# Designing a minibinder for the DNA protection during starvation protein

The target is the bacterial DNA protection during starvation protein.

Target sequence: MSNFTAPGLSEGNAKQVIDILQERLTAYNDLHLILKHAHWNVVGPTFIGVHEMIDPEVDAIRANADDVAERIAALGGEPIGTPDSHAPGREPLQYPVNKGTVTQHLLALNEVYDKVITDSREADSALAELDPVTEDMFIGQIRAMEQFQWFIRAHLENGEGNLPDGE

Starting binder sequence: QSIEGMSLHEKFVYSAYALMKSLLESENVNLTPEEIESYKAQAEQAKADNDLDRLMELFREAAAR

A model of the two together, with the target as the first chain:
Amino acid sequence: MSNFTAPGLSEGNAKQVIDILQERLTAYNDLHLILKHAHWNVVGPTFIGVHEMIDPEVDAIRANADDVAERIAALGGEPIGTPDSHAPGREPLQYPVNKGTVTQHLLALNEVYDKVITDSREADSALAELDPVTEDMFIGQIRAMEQFQWFIRAHLENGEGNLPDGE
Amino acid sequence: QSIEGMSLHEKFVYSAYALMKSLLESENVNLTPEEIESYKAQAEQAKADNDLDRLMELFREAAAR
Repeated sequence: MSNFTAPGLSEGNAKQVIDILQERLTAYNDLHLILKHAHWNVVGPTFIGVHEMIDPEVDAIRANADDVAERIAALGGEPIGTPDSHAPGREPLQYPVNKGTVTQHLLALNEVYDKVITDSREADSALAELDPVTEDMFIGQIRAMEQFQWFIRAHLENGEGNLPDGE
Repeated sequence: QSIEGMSLHEKFVYSAYALMKSLLESENVNLTPEEIESYKAQAEQAKADNDLDRLMELFREAAAR
């Protein structure tokens, strides 16, 4: 049983909020490792700009994870951050590129951001009903991730209209 | 260390500047050498001013060429 939760939030709602946040914490931990992996493995003539672009994103996602973990604790939960922790019923983020070009990594990172943002918006919808105070933090995190994804898409466009084929 | 001390806005500026540098160094950029140097100087000033809006404006202009 949690010790204390926030005034005006039921213990049942707090538990549901904590479960949602734990799933997002795990996703953010996966994301920052994936970003760092891309940072180490991007190669090619224009790699340095992408290499440098990713580091602030890594740091921002780590800050998001810290904010989520501390909110879990403030609601009376126990944030789990060990490498073997996975939220039940969630699949780990997949990243199929190792050593690769700017284009290969940016396409893969765009897919990862699509997944994380989509899942975060679903969590946001649930938080809107359970705890709007927690939702407020999450809205800011989603905005930041969308800004970083826009940088990735802007580079893929490269001003030449070379977006990935619309498949 | 230096990135860890940045605000979120400063991180956006850093990433946008890195993106602009990648564009200007690309072999596919449709700019003259004089235009490249002009955009580089303007981007450096916008970064120094911590001005994300200006950086993204510069990026969109250069990318649309």

All structures and binding effects described here are computed predictions, not measurements.

## 1. Phe59 to Gln

Changing the binder's Phe59 to Gln is predicted to make it superior to the starting design at binding the target. The phenyl ring, in helix 3, rests against target Ala154, whereas glutamine only grazes Phe151, Ala154 and His155. Meanwhile, binder Ser15 trades its contact with target Met53 for one with Phe148 and a hydrogen bond to Glu57, and binder Leu19 picks up Met53. Removing the ring may let helix 1 settle more comfortably. This mutant becomes the parent sequence, on which further substitutions are made.

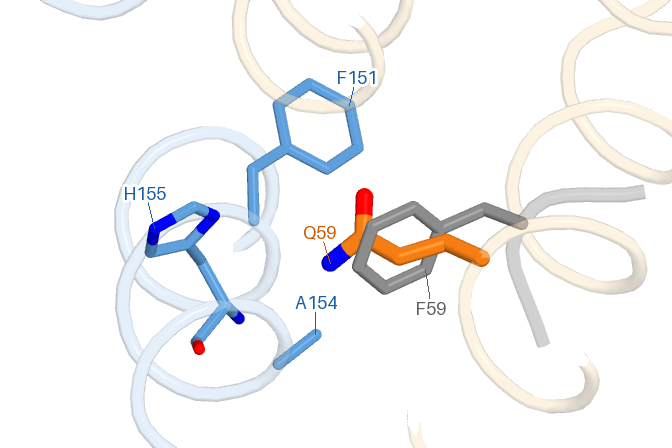
Phe59 to Gln, with the old side chain in gray, the new one in orange, and target Phe151, Ala154 and His155 in blue. Dashes in these pictures mark polar contacts in a single prediction; a bond that most other predictions lack is treated as absent in the text.

## 2. Leu19 to Met

The sequence containing Leu19 to Met is modelled to bind more loosely than the parent sequence. Leucine, in helix 1, lies against target Met53, Phe151 and His155; methionine exchanges Phe151 for Val50. Binder Ser15 also loses its hydrogen bond to target Glu57, and new ones from binder Ser26 and Asn28 to target Glu160 and Gly159 do not compensate. Branched leucine probably fits this patch better than a flexible chain, and it stays.

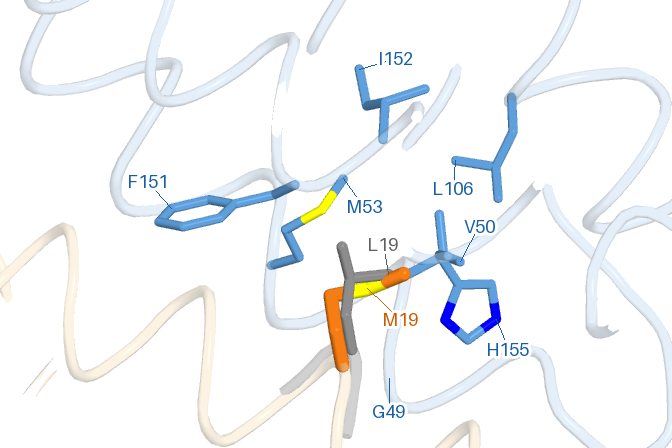
Leu19 to Met among target Val50, Met53, Phe151 and His155.

## 3. Ile3 to Val, Glu4 to Arg and Ser15 to Asp

One would expect the mutant combining Ile3 to Val, Glu4 to Arg and Ser15 to Asp to bind far more weakly than the parent sequence. No reliable bound structure emerges. In the parent sequence, Ile3 and Glu4 lie near target Asp59, while Ser15 hydrogen-bonds to target Glu57. Aspartate would put a negative charge beside that glutamate, a plausible cause, although the substitutions cannot be separated here. All are dropped.

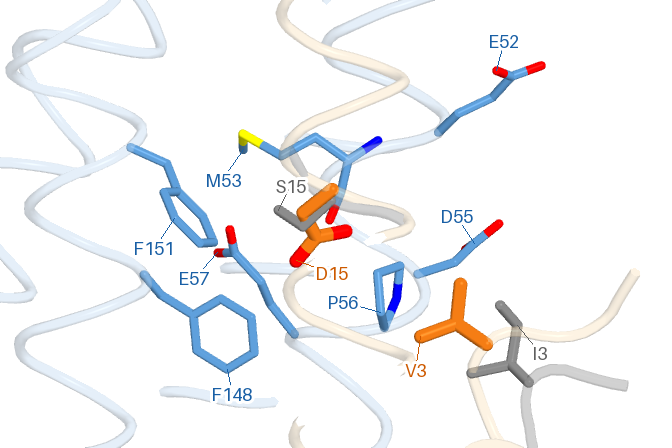
Ser15 to Asp and Ile3 to Val, overlaid on the earlier pose, with target Asp55, Pro56, Glu57 and Phe151.

## 4. Ser15 to Lys

The Ser15 to Lys mutant loses a great deal of predicted affinity and cannot be placed on the target with confidence. Serine fits beside target Glu57, Phe148 and Phe151. Lysine could in principle pair with the glutamate, but the space is probably too cramped and hydrophobic for a long, charged side chain. Serine is retained.

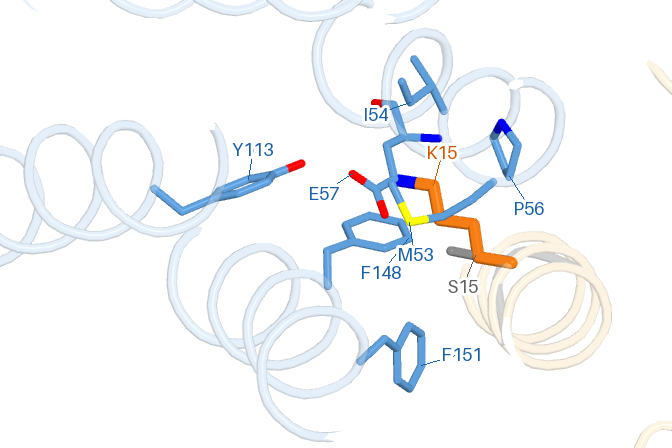
Ser15 to Lys, overlaid on the earlier pose, among target Met53, Glu57, Phe148 and Phe151.

## 5. Ala18 to His

In terms of predicted binding, Ala18 to His makes the binder inferior to the parent sequence. Both side chains meet target Gly49, Glu52 and Met53. With histidine, however, binder Lys21 loses its salt bridge to target Glu52, which forms a hydrogen bond with binder Tyr14 instead. The ring may disturb a useful charge pair where the helices run close together. It is not kept.

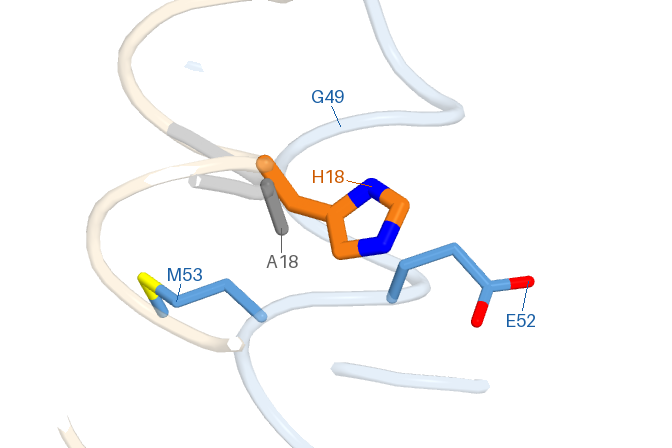
Ala18 to His facing target Gly49, Glu52 and Met53.

## 6. Ala16 to His

The sequence containing Ala16 to His is computed to bind much more loosely, with no dependable placement on the target. Alanine's methyl group sits against target Phe151. A polar imidazole ring probably needs more room than this spot offers, so alanine stays.

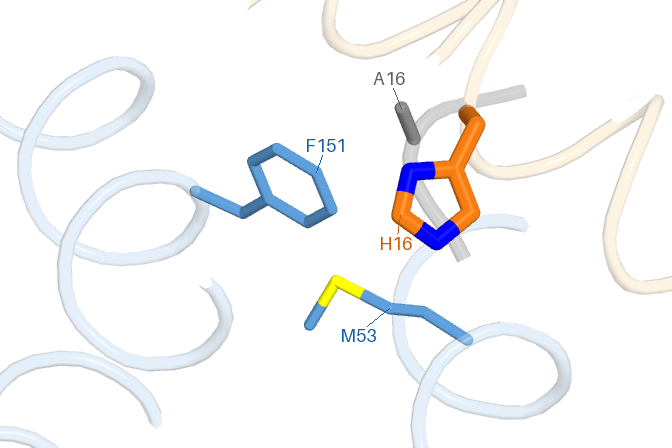
Ala16 to His beside target Met53 and Phe151.

## 7. Lys11 to Leu, Ala16 to Ile and Glu25 to Gln

With Lys11 to Leu, Ala16 to Ile and Glu25 to Gln, the binder is expected to hold the target far more weakly, and its position becomes uncertain. Leucine cannot reproduce Lys11's salt bridge to target Asp59, and isoleucine adds bulk against target Phe151. Binder Glu25 only skims the target to begin with. Crowding at position 16 would agree with the histidine mutant, but no single cause is isolated. The parent sequence stands.

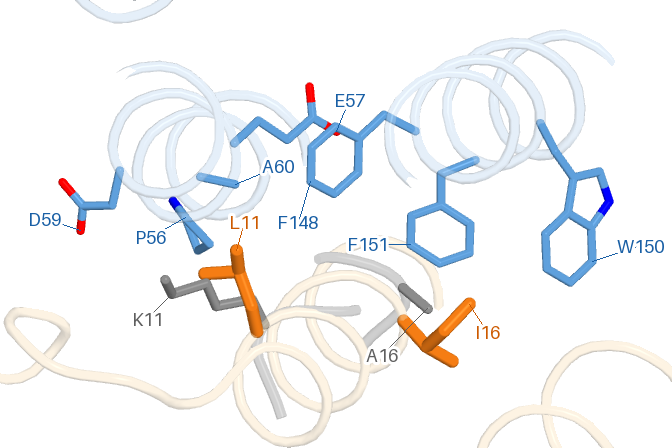
Lys11 to Leu and Ala16 to Ile with target Pro56, Asp59 and Phe151.

## 8. Ile3 to Phe

The Ile3 to Phe mutant suffers a large loss of predicted affinity and yields no trustworthy complex. Ile3, in the binder's opening loop, nestles against target Asp55, Pro56 and Asp59. A rigid aromatic ring may fit poorly there, though these contacts alone do not explain so large an effect. Isoleucine remains.

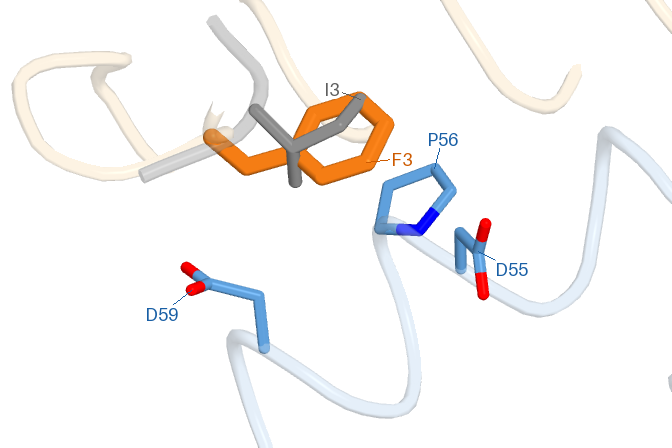
Ile3 to Phe next to target Asp55, Pro56 and Asp59.

## 9. Leu19 to Thr

Leu19 to Thr is predicted to make the binder far inferior to the parent sequence, leaving its binding mode unresolved. Leucine spans target Met53, Phe151 and His155, linking two target helices. Shorter and more polar, threonine probably leaves that space underfilled, and it is also a poorer helix former. The substitution is discarded.

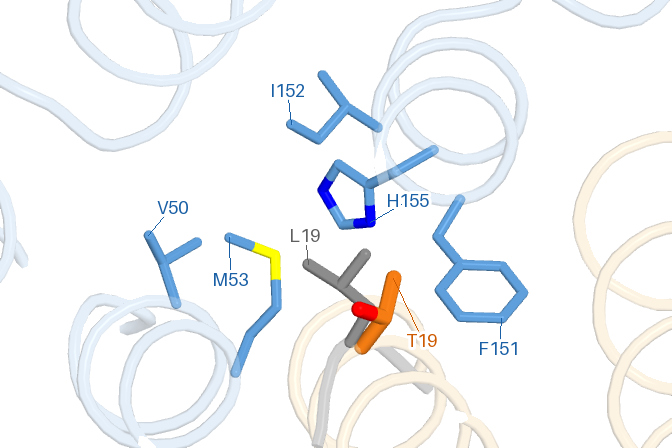
Leu19 to Thr, overlaid on the earlier pose, with target Val50, Met53, Phe151 and His155.

## 10. Arg60 to Pro

The sequence containing Arg60 to Pro is modelled to bind far more loosely and finds no convincing position on the target. Arg60 only brushes target Trp150, so lost contact is an unlikely explanation. Proline lacks the backbone NH that a helix uses for hydrogen bonding, and it probably distorts the binder's helix 3. Arginine stays.

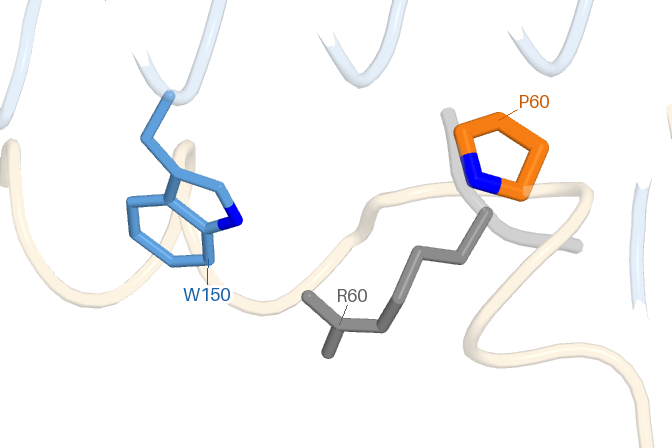
Arg60 to Pro near target Trp150.

## 11. Ala18 to Ser

One would expect the Ala18 to Ser mutant to bind more tightly than the parent sequence. Serine touches target Gly49, Glu52 and Met53, just as alanine does. Elsewhere, binder Ala63 gains contact with target Asn158, while binder Glu4 comes near the like-charged target Asp59. These changes do not clearly explain the gain, although serine, unlike histidine, preserves the salt bridge made by binder Lys21. This mutant becomes the parent sequence.

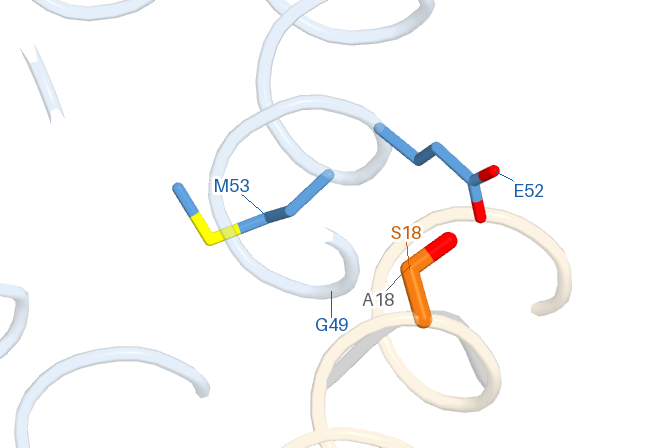
Ala18 to Ser facing target Gly49, Glu52 and Met53.

## 12. Leu19 to Phe

The Leu19 to Phe mutant loses much of its computed affinity, and no credible complex results. Phenylalanine is hydrophobic but probably too bulky for leucine's place among target Met53, Phe151 and His155. Taken with methionine and threonine, it suggests that this site selects for shape as well as greasiness. Leucine is kept.

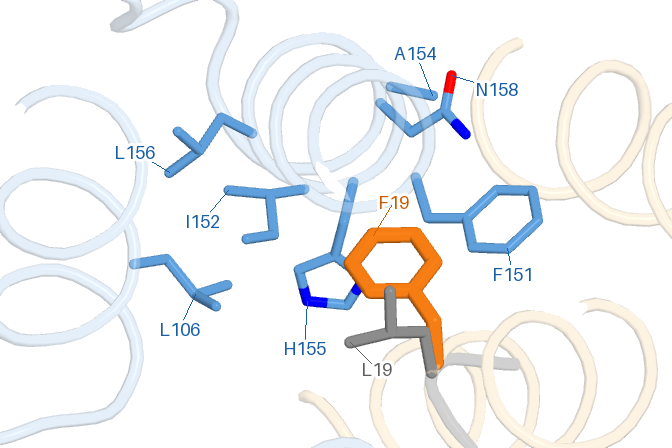
Leu19 to Phe, overlaid on the earlier pose, with target Phe151, Ala154 and His155.

## 13. Glu25 to Val

For predicted binding, Glu25 to Val leaves the binder on par with the parent sequence. At the end of helix 1, glutamate lightly touches target Pro45, Thr46 and Ile48, while valine settles against Thr46. Binder Ser15 shifts its hydrogen bond from target Glu57 to the Met53 backbone, and binder Leu19 reaches target Val50. These exchanges seem to balance out, and the substitution is not carried forward.

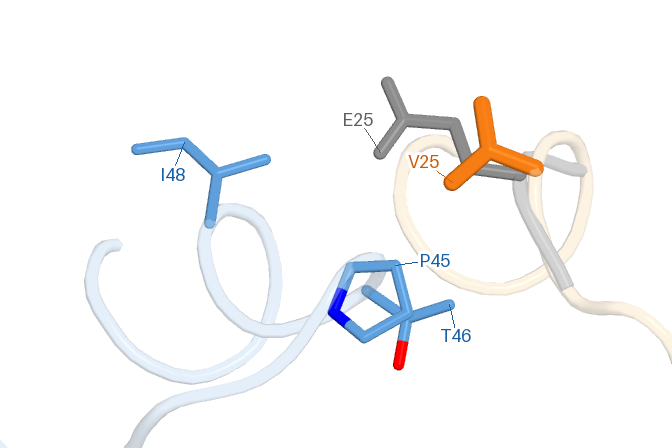
Glu25 to Val beside target Pro45, Thr46 and Ile48.

## 14. Ile3 to Val, Ser15 to Ala and Ser18 to Ala

The sequence containing Ile3 to Val, Ser15 to Ala and Ser18 to Ala is predicted to bind about as tightly as the parent sequence. Positions 3 and 18 keep their target partners. Binder Ala15 gives up target Glu57 and Phe148 and rests on Met53 and Phe151, so serine's hydrogen bond appears dispensable. Valine's tolerance here also makes it a less likely culprit in mutant 3. Opposing effects could be cancelling, however, and the parent sequence is unchanged.

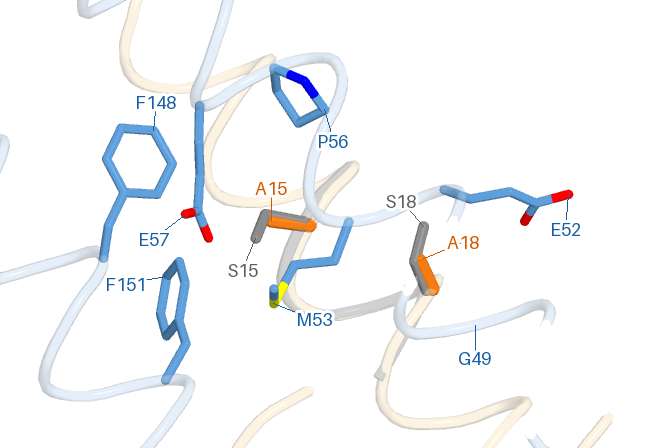
Ser15 to Ala and Ser18 to Ala with target Gly49, Met53, Glu57 and Phe151.

## 15. Phe12 to Tyr, Tyr14 to Arg and Ser26 to Val

Together, Phe12 to Tyr, Tyr14 to Arg and Ser26 to Val are expected to weaken binding greatly, and the binder has no well-defined placement. Phe12 normally sits among target Ala144, Gln147, Phe148 and Phe151, where an added hydroxyl may be hard to bury. Arginine removes the ring lying on target Glu52 and Pro56, while binder Ser26 has only a glancing contact with target Thr46. The blame cannot be apportioned, and none is kept.

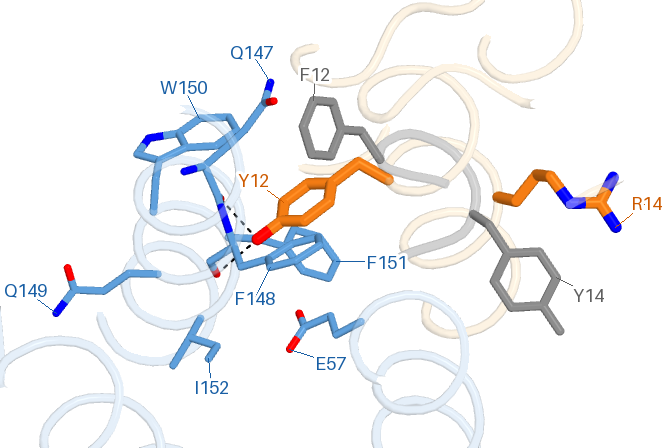
Phe12 to Tyr and Tyr14 to Arg with target Glu57, Gln147, Phe148 and Phe151.

## 16. His9 to Asn, Ser15 to Ala and Glu25 to Met

The mutant carrying His9 to Asn, Ser15 to Ala and Glu25 to Met gains predicted affinity. Position 9 makes no lasting target contact either way, and position 25 stays at the fringe. Ala15 again exchanges the bond to target Glu57 for nonpolar contact with Met53, keeping Phe151. Binder Leu19 and Ser22 gain packing with target Val50 and Thr46, while binder Ala16 loses touch with target Phe151.

Helix 1 may be seating differently, but no substitution can take sole credit, especially as Ala15 also appears in the neutral mutant 14. All three enter the parent sequence.

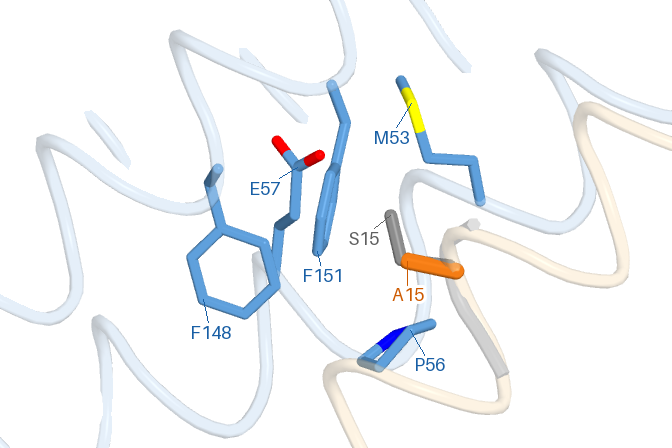
Ser15 to Ala among target Met53, Glu57, Phe148 and Phe151.

## 17. Ile3 to Arg, Tyr14 to Met and Lys21 to Asn

Ile3 to Arg, Tyr14 to Met and Lys21 to Asn make the binder far inferior in modelled binding, with no reliable docked arrangement. In the parent sequence, Ile3 and Tyr14 both lean on target Pro56, and Lys21 pairs with target Glu52. Arginine might seem suited to the nearby aspartates, but altered packing and the missing salt bridge probably outweigh any attraction. The set is dropped.

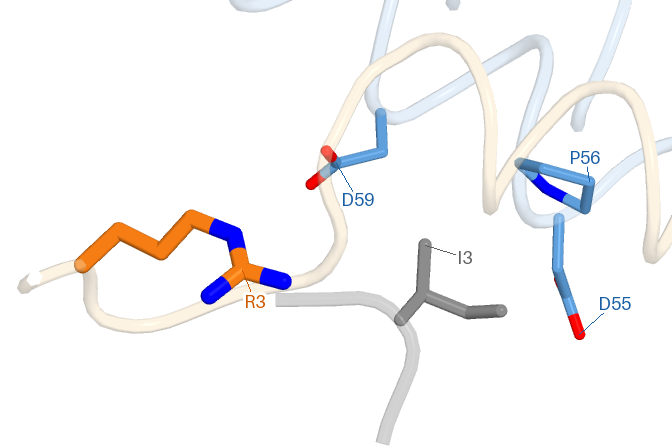
Ile3 to Arg, overlaid on the earlier pose, with target Asp55, Pro56 and Asp59.

## 18. Ala15 to Lys, Ser22 to Lys and Ser26 to Tyr

The sequence containing Ala15 to Lys, Ser22 to Lys and Ser26 to Tyr is computed to bind far more loosely and cannot be positioned with any certainty. Ala15 tucks against target Met53 and Phe151. Binder Ser22 hydrogen-bonds to the backbone of target Thr46 and Gly49, and binder Ser26 to target Glu160. Large replacements could disrupt each site, though mutant 4 suggests that lysine at position 15 may be enough. The parent sequence stands.

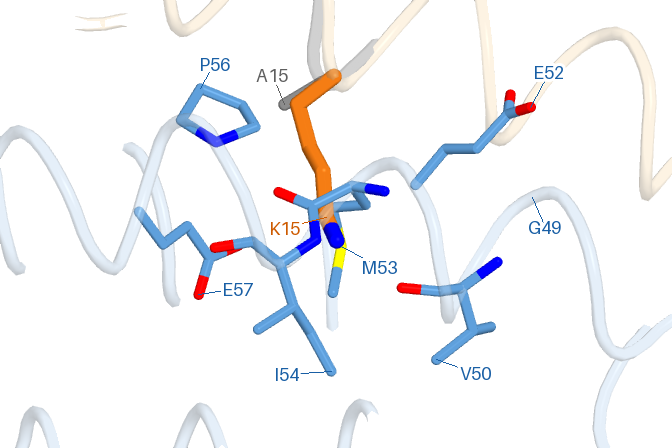
Ala15 to Lys, overlaid on the earlier pose, with target Glu52, Met53, Pro56 and Glu57.

## 19. Lys11 to Leu

One would expect the Lys11 to Leu mutant to bind more weakly than the parent sequence. Leucine still touches target Pro56 and Asp59 and adds Ala60, but the salt bridge to Asp59 disappears. Extra packing apparently cannot replace the charge pair, so lysine stays. The loss is milder than in mutant 7, hinting that the other substitutions there contribute, although the parent sequences differ.

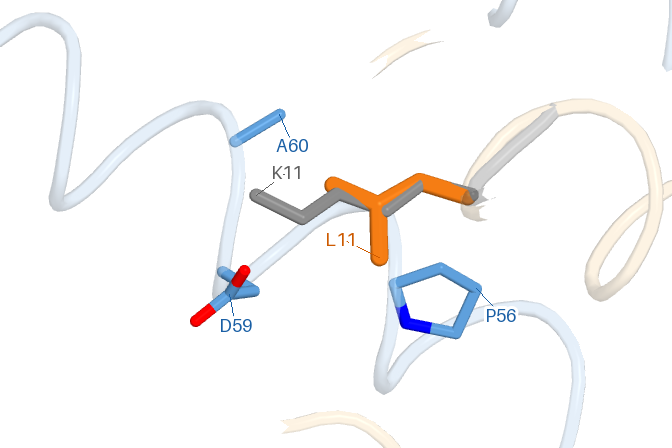
Lys11 to Leu beside target Pro56, Asp59 and Ala60.

## The final design

Mutant 16 is the best design overall, with far better predicted binding than the start. It carries His9 to Asn, Ser15 to Ala, Ala18 to Ser, Glu25 to Met and Phe59 to Gln, and its interface is modelled with confidence.

Final sequence: QSIEGMSLNEKFVYAAYSLMKSLLMSENVNLTPEEIESYKAQAEQAKADNDLDRLMELQREAAAR

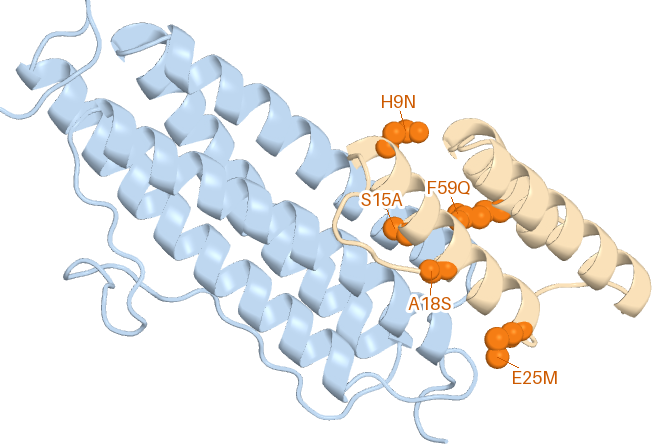
The final complex, with the target in pale blue, the binder in pale orange and side chains that differ from the start as orange spheres.

## What this target wants from a binder

The predictions favor a binder whose helix 1 carries most of the interface, covering the hydrophobic surface around target Met53 and Phe151. Binder Phe12 and Leu19 supply the main nonpolar contacts, with leucine preferred over every alternative tried. Between them, small residues fare best: alanine or serine at 15, alanine at 16 and serine at 18.

Along the target's acidic helix, the predictions favor binder Lys11 paired with target Asp59, and probably binder Lys21 with target Glu52. A compact aliphatic residue at binder position 3 joins Tyr14 in covering target Pro56. Binder Ser22, Ser26 and Asn28 add hydrogen bonds to target loops. In the binder's helix 3, Leu52 and Met56 lie against target Phe151, and glutamine is favored over phenylalanine at binder position 59.

The things to avoid in the binder are charge at 15, bulk at 15, 16 or 18, phenylalanine at 3 or 19, proline at 60 in helix 3, and loss of the lysine salt bridges.